The target was a CMP/dCMP-type deaminase domain-containing protein from the Terrabacteria group.

Target sequence: MVNELERLLSNSNSPYDKECFSCIVVMKDGNTFSGVTVKNSVFRDAIYAEQAAIARAITSGYKYGDFAEIHIMVSTSNINDLRHINKDMIVEHFEPSSEVFLYDINRNSKIMKVGHLIFNIY

Starting minibinder sequence: SPPDSRDPRYRRHVRVVIRFLAFFSPDSPEFAQLLRNIIAFAEQVIAESDSRRQRRNARRILRLARRMLREKASDGIPEMQRAHDRMQ

The two are predicted to dock like this:
Amino acid sequence: MVNELERLLSNSNSPYDKECFSCIVVMKDGNTFSGVTVKNSVFRDAIYAEQAAIARAITSGYKYGDFAEIHIMVSTSNINDLRHINKDMIVEHFEPSSEVFLYDINRNSKIMKVGHLIFNIY
Amino acid sequence: SPPDSRDPRYRRHVRVVIRFLAFFSPDSPEFAQLLRNIIAFAEQVIAESDSRRQRRNARRILRLARRMLREKASDGIPEMQRAHDRMQ
Repeated sequence: MVNELERLLSNSNSPYDKECFSCIVVMKDGNTFSGVTVKNSVFRDAIYAEQAAIARAITSGYKYGDFAEIHIMVSTSNINDLRHINKDMIVEHFEPSSEVFLYDINRNSKIMKVGHLIFNIY
Repeated sequence: SPPDSRDPRYRRHVRVVIRFLAFFSPDSPEFAQLLRNIIAFAEQVIAESDSRRQRRNARRILRLARRMLREKASDGIPEMQRAHDRMQ
């Protein structure tokens, strides 16, 4: 998982930005879908890594209740910075008991339940 | 321009909030906060919606949320979900 997340970061179109993200969603049947940060000159048209991964899963026919877990890596050393993940997209599609796995570029890891993303933790 | 009572931020978000409510213990601060969010949603619908059906079901949600907050109870969640579904 972590090796693939790290490899995916190089596919983001933001080579000199401060941060980018890679994401893998794991379905209950074991299939996976990936996404990376897609930057855009009009910032509201940018795509979060988890948006891309979730959208691919939905496009492939998966529905609410089919999502098992989500893995997200940030390209920096700041694993605790939740400001840049799209919590609204995650809580819409994942059951609250589902797990979120967070990683940073130094391979530090953190696990939390999707249920805890419903609040603005900041 | 006037507030849009159909604002998708409020309607979609409250569906998720109700769905997540059972994840937390009824006596937890998280549960209480989710109920306060639901109360705020219901009050906004009652004040702003042009639909009698939406207002009626929002008043049902409001009564259930206030009771559950006061009593630290979760037994009203299924009816709350049904009332919200009737607003759609």

Every structure and binding outcome described here was predicted by computation, and none was measured.

## Round 1: V16E and F24H

The binder's Val16, in helix 1, rested against the target's Val91 and Glu92, while Phe24, in the following loop, met the target's Ile118 and Phe119. Binding was evaluated for V16E with F24H, which were predicted to hurt it severely. No reliable complex emerged. A carboxylate beside the target's Glu92 may have been repelled, and histidine offered less hydrophobic surface.

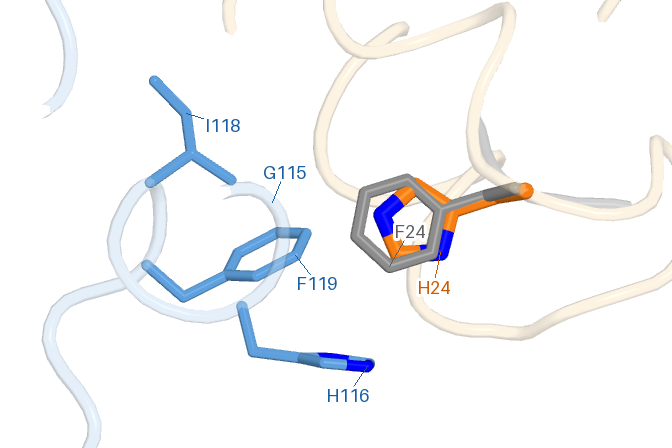
F24H overlaid on the parent pose near target Ile118 and Phe119, with old side chains gray, new ones orange and target residues blue. Only one of the repeated predictions is pictured each time, with dashes for its possible hydrogen bonds; a bond that most other predictions lack is treated as absent in the text.

## Round 2: V16A, F24W and S25A

The same two positions were changed along with Ser25, a loop residue with no consistent target contact. Introducing V16A, F24W and S25A greatly decreased the predicted affinity. The binding mode was uncertain, but alanine may have left a gap, or tryptophan may have been too bulky.

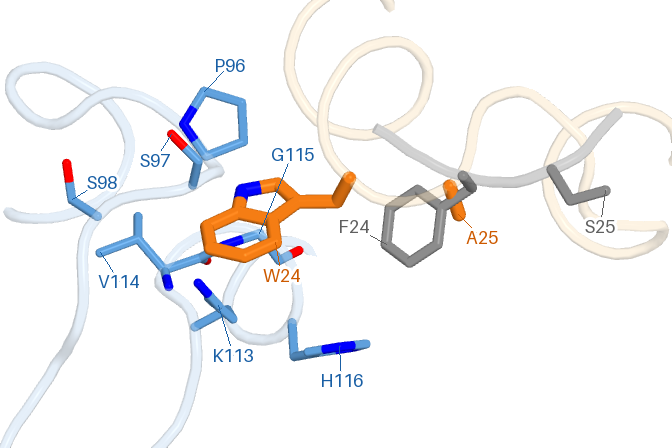
F24W and S25A overlaid on the parent pose near target Pro96, Gly115 and His116.

## Round 3: R12H, R19Y and F23M

In helix 1, Arg12 grazed the target's Glu92, and Arg19 contacted its Tyr64 and hydrogen-bonded to the Glu92 backbone. The binder's Phe23 covered target residues Pro96, Ser97, Lys113, Gly115 and His116. Carrying R12H, R19Y and F23M, the binder was predicted to be badly impaired relative to the parent sequence. It could not be placed with confidence, perhaps because it lacked two cationic donors and a broad ring.

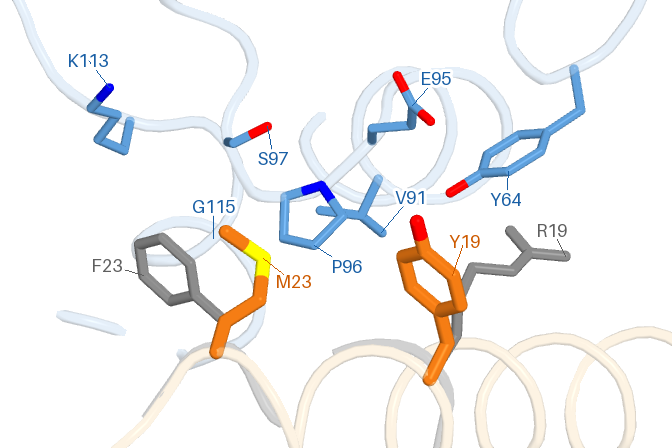
F23M and R19Y overlaid on the parent pose near target Tyr64, Pro96 and Gly115.

## Round 4: F20V and I38L

Phe20, in helix 1, lay against the target's Val91, Pro96, Val114, Gly115 and Ile118, whereas Ile38, in helix 2, made no lasting contact. Together, F20V and I38L helped predicted binding, and both were carried forward.

Valine reached only Pro96 and Gly115 of the target, and Leu38 stayed off the interface. Elsewhere, the binder's Tyr10 and Arg12 packed against target Tyr122 and Glu92, respectively, and its Arg19 hydrogen-bonded to target Tyr64. These gains may have offset the smaller side chain.

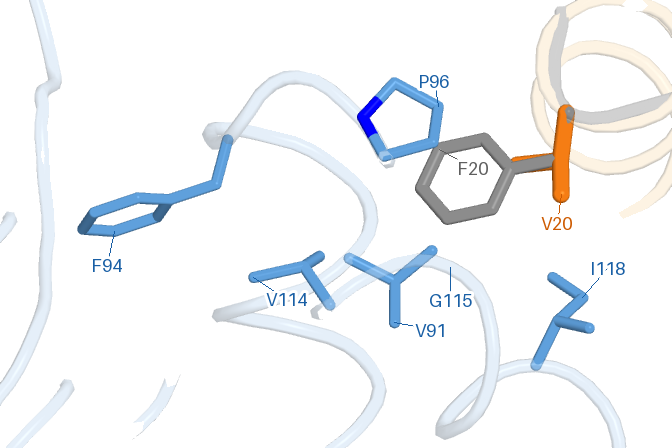
F20V near target Val91, Pro96, Gly115 and Ile118.

## Round 5: P3W and R12Y

Pro3, in the binder's opening loop, touched the target's Tyr122, and Arg12 now formed a salt bridge with the target's Glu92. Introducing P3W and R12Y decreased the computed affinity.

The binder shifted, with Trp3 making no stable contact. Tyr12 met the target's Asp88, Val91 and Ile118, hydrogen-bonding to Asp88, which also paired with the binder's Arg11. These gains apparently did not replace the original salt bridge and the packing lost from binder Tyr10 and His13.

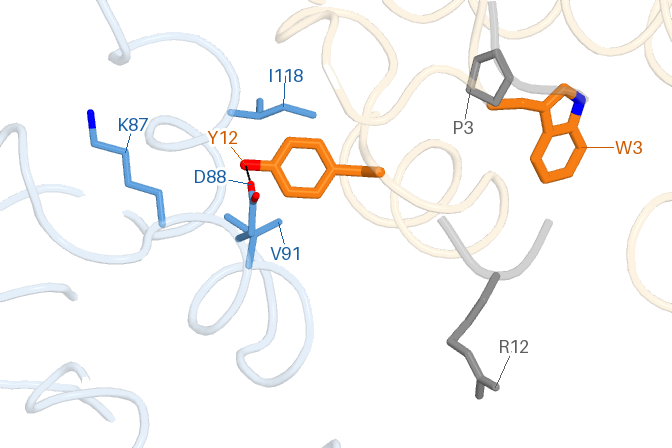
R12Y and P3W, with the parent overlaid on the new pose, near target Asp88, Val91 and Ile118.

## Round 6: P3Y, V20F and F23T

The binder's Pro3 lay on target Tyr122, while Val20 and Phe23 shared target Pro96 and Gly115. With P3Y, V20F and F23T, modelled binding was greatly impaired, and no dependable pose was found. Since the starting design had accommodated Phe20, suspicion fell on the other two changes.

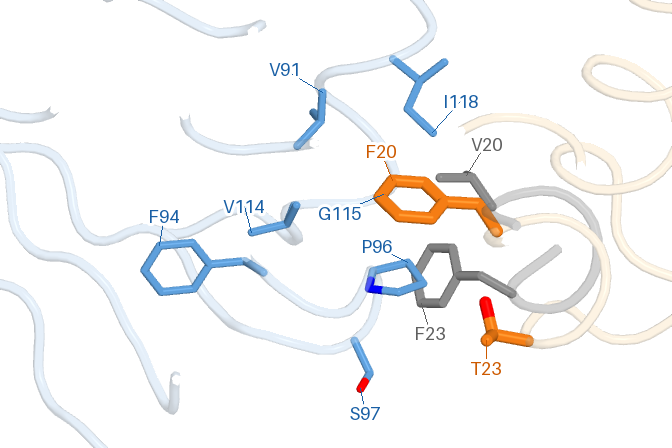
V20F and F23T near target Pro96, Ser97 and Gly115.

## Round 7: R9A, V20F and N37K

Arg9, in helix 1, only brushed the target's Tyr122, Val20 touched its Pro96 and Gly115, and Asn37, in helix 2, had no regular partner. Binding was evaluated for R9A, V20F and N37K, which were predicted to help. This variant became the parent sequence.

Phe20 regained the target's Val91, Val114 and Ile118, and Lys37 hydrogen-bonded to its Tyr122 backbone. Ala9 remained peripheral, and Val16 lost target Glu92. Fuller hydrophobic packing and the reach of lysine may both have contributed.

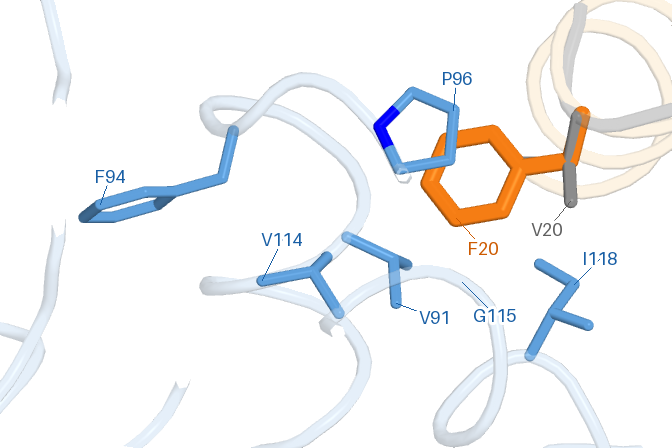
V20F near target Val91, Pro96, Val114 and Ile118.

## Round 8: F23N and E30A

Phe23 spanned the target surface from Pro96 to His116, and Glu30, in helix 2, leaned on the target's Phe119. Introducing F23N and E30A sharply decreased the expected affinity.

Asn23 retained only target Pro96, and the binder's Phe24 lost target His116. Because Ala30 still touched its partner, the likelier cause was a small amide replacing a broad ring.

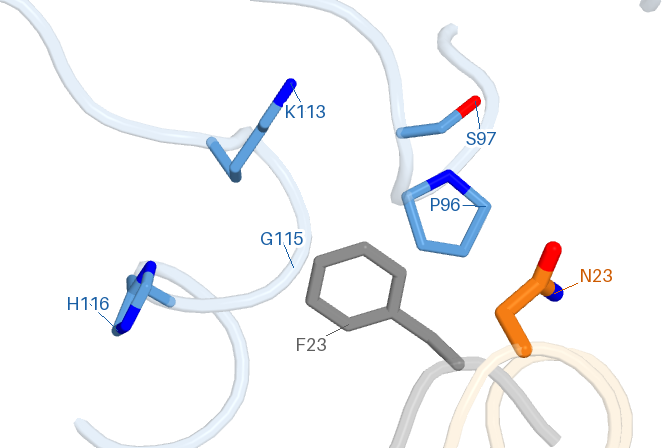
F23N near target Pro96, Ser97, Lys113, Gly115 and His116.

## Round 9: F24M and K37Q

Phe24 contacted the target's His116 and Phe119, and Lys37 bonded to its Tyr122 backbone. Carrying F24M and K37Q, the binder was predicted to bind far less well than the parent sequence.

Met24 kept only target Phe119, and Gln37 disengaged. The binder's Phe23 also lost target Ser97, Lys113 and Gly115, suggesting that the neighboring ring had helped position it.

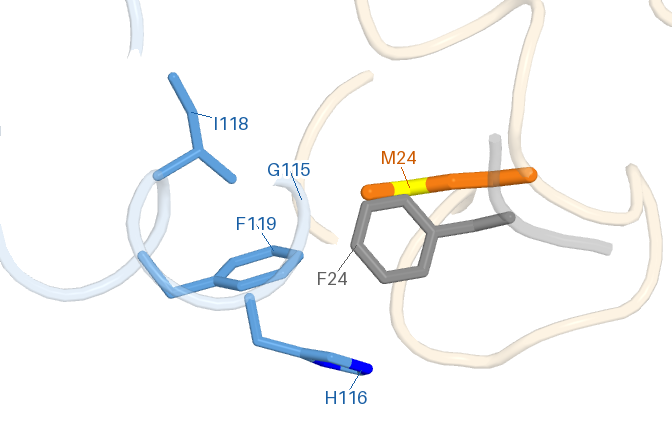
F24M near target His116 and Phe119.

## Round 10: R19N, E30A and L34A

Arg19 hydrogen-bonded to the target's Tyr64 and the backbone of its Val91 and Glu92. In helix 2, Glu30 and Leu34 met the target's Phe119, with Leu34 also reaching its Ile118. The combination of R19N, E30A and L34A hurt predicted binding.

Asn19 seemed too short to reach the target, and both alanines touched only its Phe119. New contacts from the binder's His13, Phe24 and Lys37 apparently did not compensate.

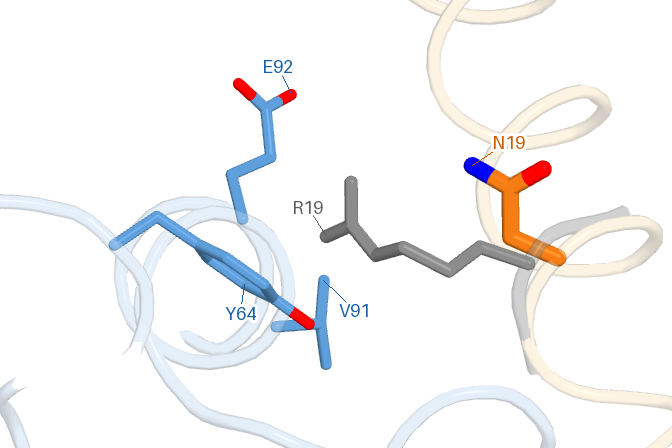
R19N near target Tyr64, Val91 and Glu92.

## Round 11: H13Y, V16T and Q81M

His13, in helix 1, sat against the target's Ile118, Ile121 and Tyr122, and Val16 against its Val91. Gln81, in helix 4, was outside the interface. Introducing H13Y, V16T and Q81M increased the predicted affinity, and all three were kept.

Tyr13 preserved the packing and hydrogen-bonded to the target's Ile118 backbone. Thr16 added contact with target Ile118, while Met81 stayed uninvolved. Lys37 gained packing and a backbone bond with target Phe119, although Arg19 lost its bond to target Glu92. A closer fit to the target's C-terminal segment plausibly explained the gain.

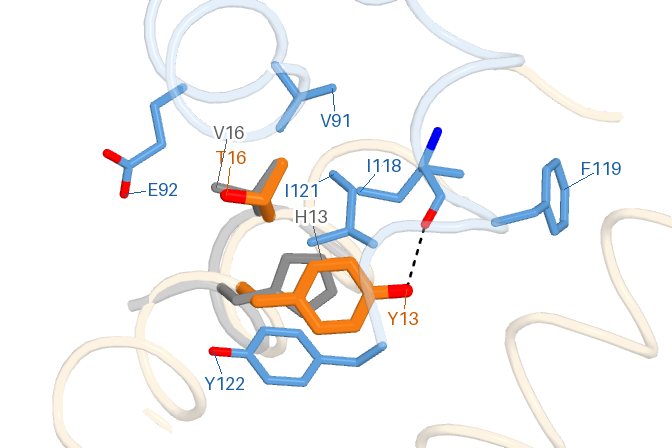
H13Y and V16T near target Val91, Ile118, Ile121 and Tyr122.

## Round 12: R19M, E30R and L34A

Arg19 bonded to the target's Tyr64 and Val91, Glu30 touched its Phe119, and Leu34 bridged its Ile118 and Phe119. Carrying R19M, E30R and L34A, the binder was severely impaired in computed binding.

Met19, unable to donate side-chain hydrogen bonds, disengaged. Ala34 and Thr16 lost target Ile118, and Lys37 lost its bond to target Phe119. These losses probably outweighed a new hydrogen bond from Arg30 to target His116.

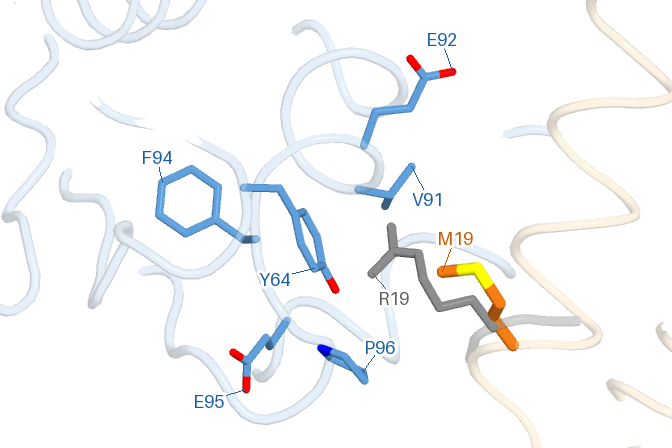
R19M near target Tyr64, Val91 and Glu92.

## Round 13: F23L and E30W

Phe23 covered the target's Pro96, Ser97, Lys113 and Gly115, with Glu30 beside its Phe119. Binding was evaluated for F23L with E30W, which were predicted to hurt it greatly. No convincing complex formed. Branched leucine may have been a poor substitute for a flat ring, or tryptophan may have crowded the interface.

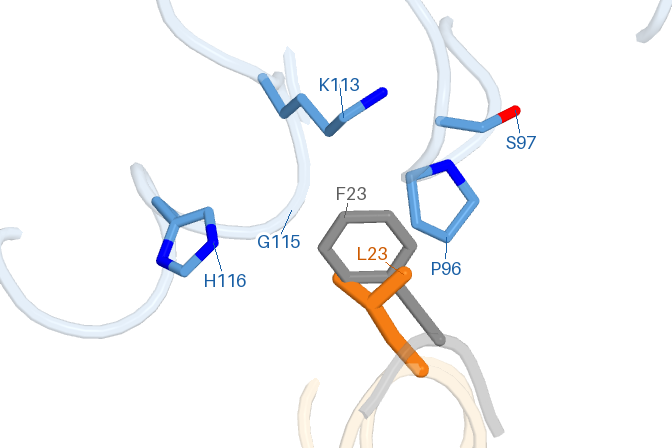
F23L near target Pro96, Ser97, Lys113 and Gly115.

## Round 14: P3N, Y13E and T16I

Pro3 touched the target's Tyr122, Tyr13 its Ile118, Ile121 and Tyr122, and Thr16 its Val91 and Ile118. Introducing P3N, Y13E and T16I greatly decreased the modelled affinity.

Asn3 lost contact, Glu13 kept only target Tyr122, and Ile16 exchanged target Ile118 for Glu92. The binder's Tyr10, Val17 and Phe24 also lost packing. A carboxylate probably suited this hydrophobic stretch poorly.

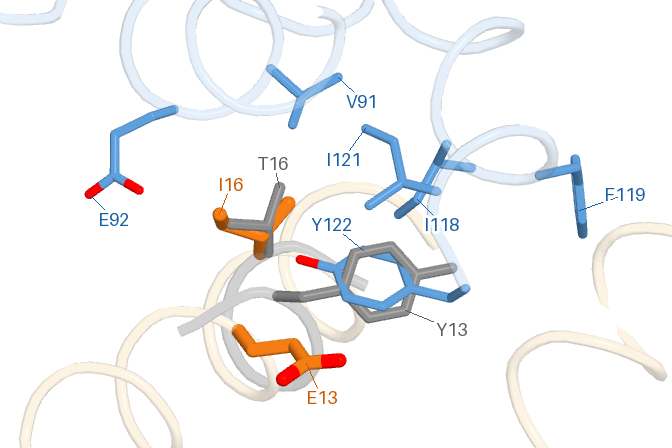
T16I and Y13E near target Val91, Ile118, Ile121 and Tyr122.

## Round 15: F20V, E30Q and Q33N

Phe20 occupied the patch around the target's Val91 and Val114, while Glu30 and Gln33, in helix 2, flanked its Phe119. With F20V, E30Q and Q33N, predicted binding fell far below that of the parent sequence.

Val20 again reached only target Pro96 and Gly115. Both new amides touched target Phe119, but Lys37 no longer did. The contrast with round 4 suggested that the effect of Val20 depended on the surrounding sequence.

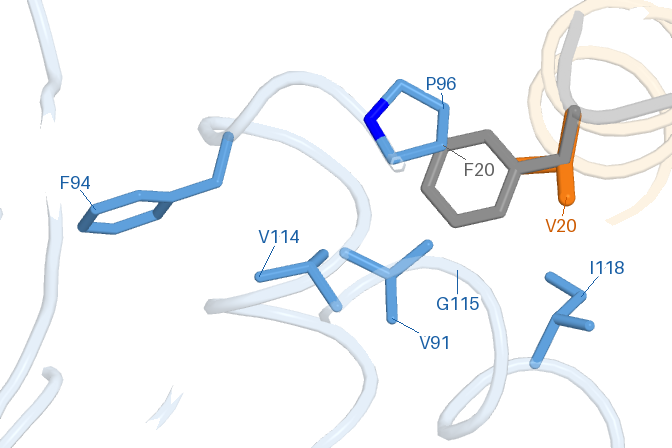
F20V near target Val91, Pro96, Val114 and Ile118.

## Round 16: Y10S and Q33E

Tyr10, in helix 1, rested on the target's Tyr122, and Gln33 on its Phe119. Together, Y10S and Q33E were predicted to hurt binding badly.

Ser10 lost contact. Glu33 stayed on target Phe119, but Lys37 released both that residue and target Tyr122. Removing the ring may have loosened the target's tail, or Glu33 may have diverted the lysine one helical turn away.

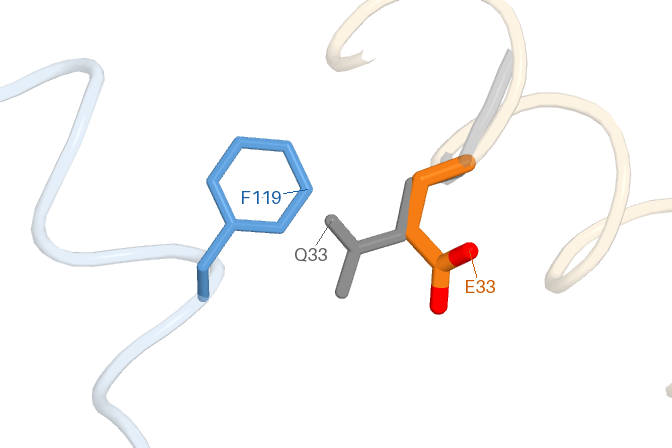
Q33E near target Phe119.

## Round 17: F20Y and E30K

Phe20 lay among the target's Val91, Pro96, Val114, Gly115 and Ile118, and Glu30 touched its Phe119. Introducing F20Y and E30K decreased the expected affinity.

Tyr20 kept that packing and hydrogen-bonded to the backbone of target Val91 and Phe94, while Lys30 added a bond to target His116. The contacts did not explain the decline, although burying a hydroxyl carries a desolvation cost.

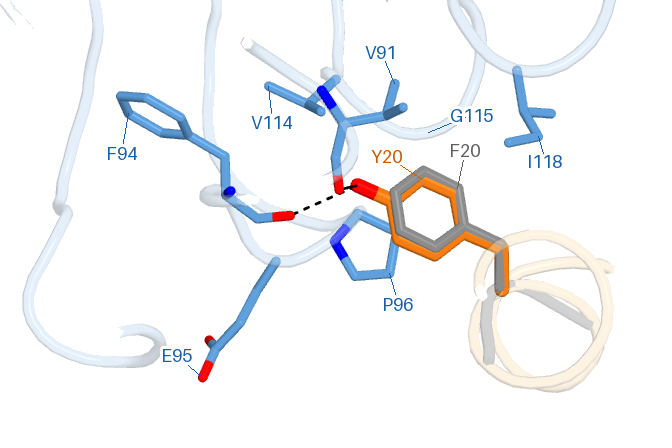
F20Y near target Val91, Phe94, Pro96 and Val114.

## Sequence and interface

The best design came from round 11 and was predicted to bind far better than the start, with a confidently modelled interface. It carried R9A, H13Y, V16T, N37K, I38L and Q81M.

Final sequence: SPPDSRDPAYRRYVRTVIRFLAFFSPDSPEFAQLLRKLIAFAEQVIAESDSRRQRRNARRILRLARRMLREKASDGIPEMMRAHDRMQ

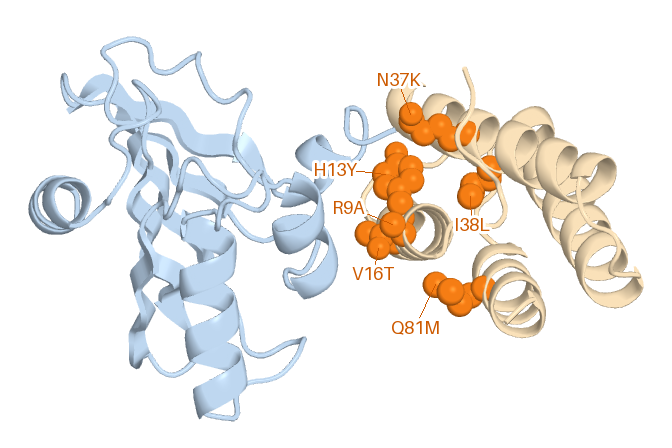
The final complex, with the target pale blue, the binder pale orange and side chains that differ from the start as orange spheres.

Because changes always came in groups, each preference remained an inference. The predictions favored phenylalanines at binder positions 20, 23 and 24, covering the target around Val91, Pro96, Gly115 and Phe119, although valine at 20 served in one background. Against the target's Ile118 to Tyr122, they favored tyrosines at binder positions 10 and 13, supported by Pro3, Val17 and Leu34, with compact threonine at 16. Long cationic side chains suited the polar contacts: binder Arg12 for target Glu92, Arg19 for target Tyr64 and the Val91 backbone, and Lys37 for the target's C-terminal backbone.

The predictions disfavored every tested replacement of the binder's Arg19, Phe23 or Phe24, as well as variants with glutamate at 13, 16 or 33. No variant that replaced the binder's Glu30 came out ahead, even when it added hydrogen bonds.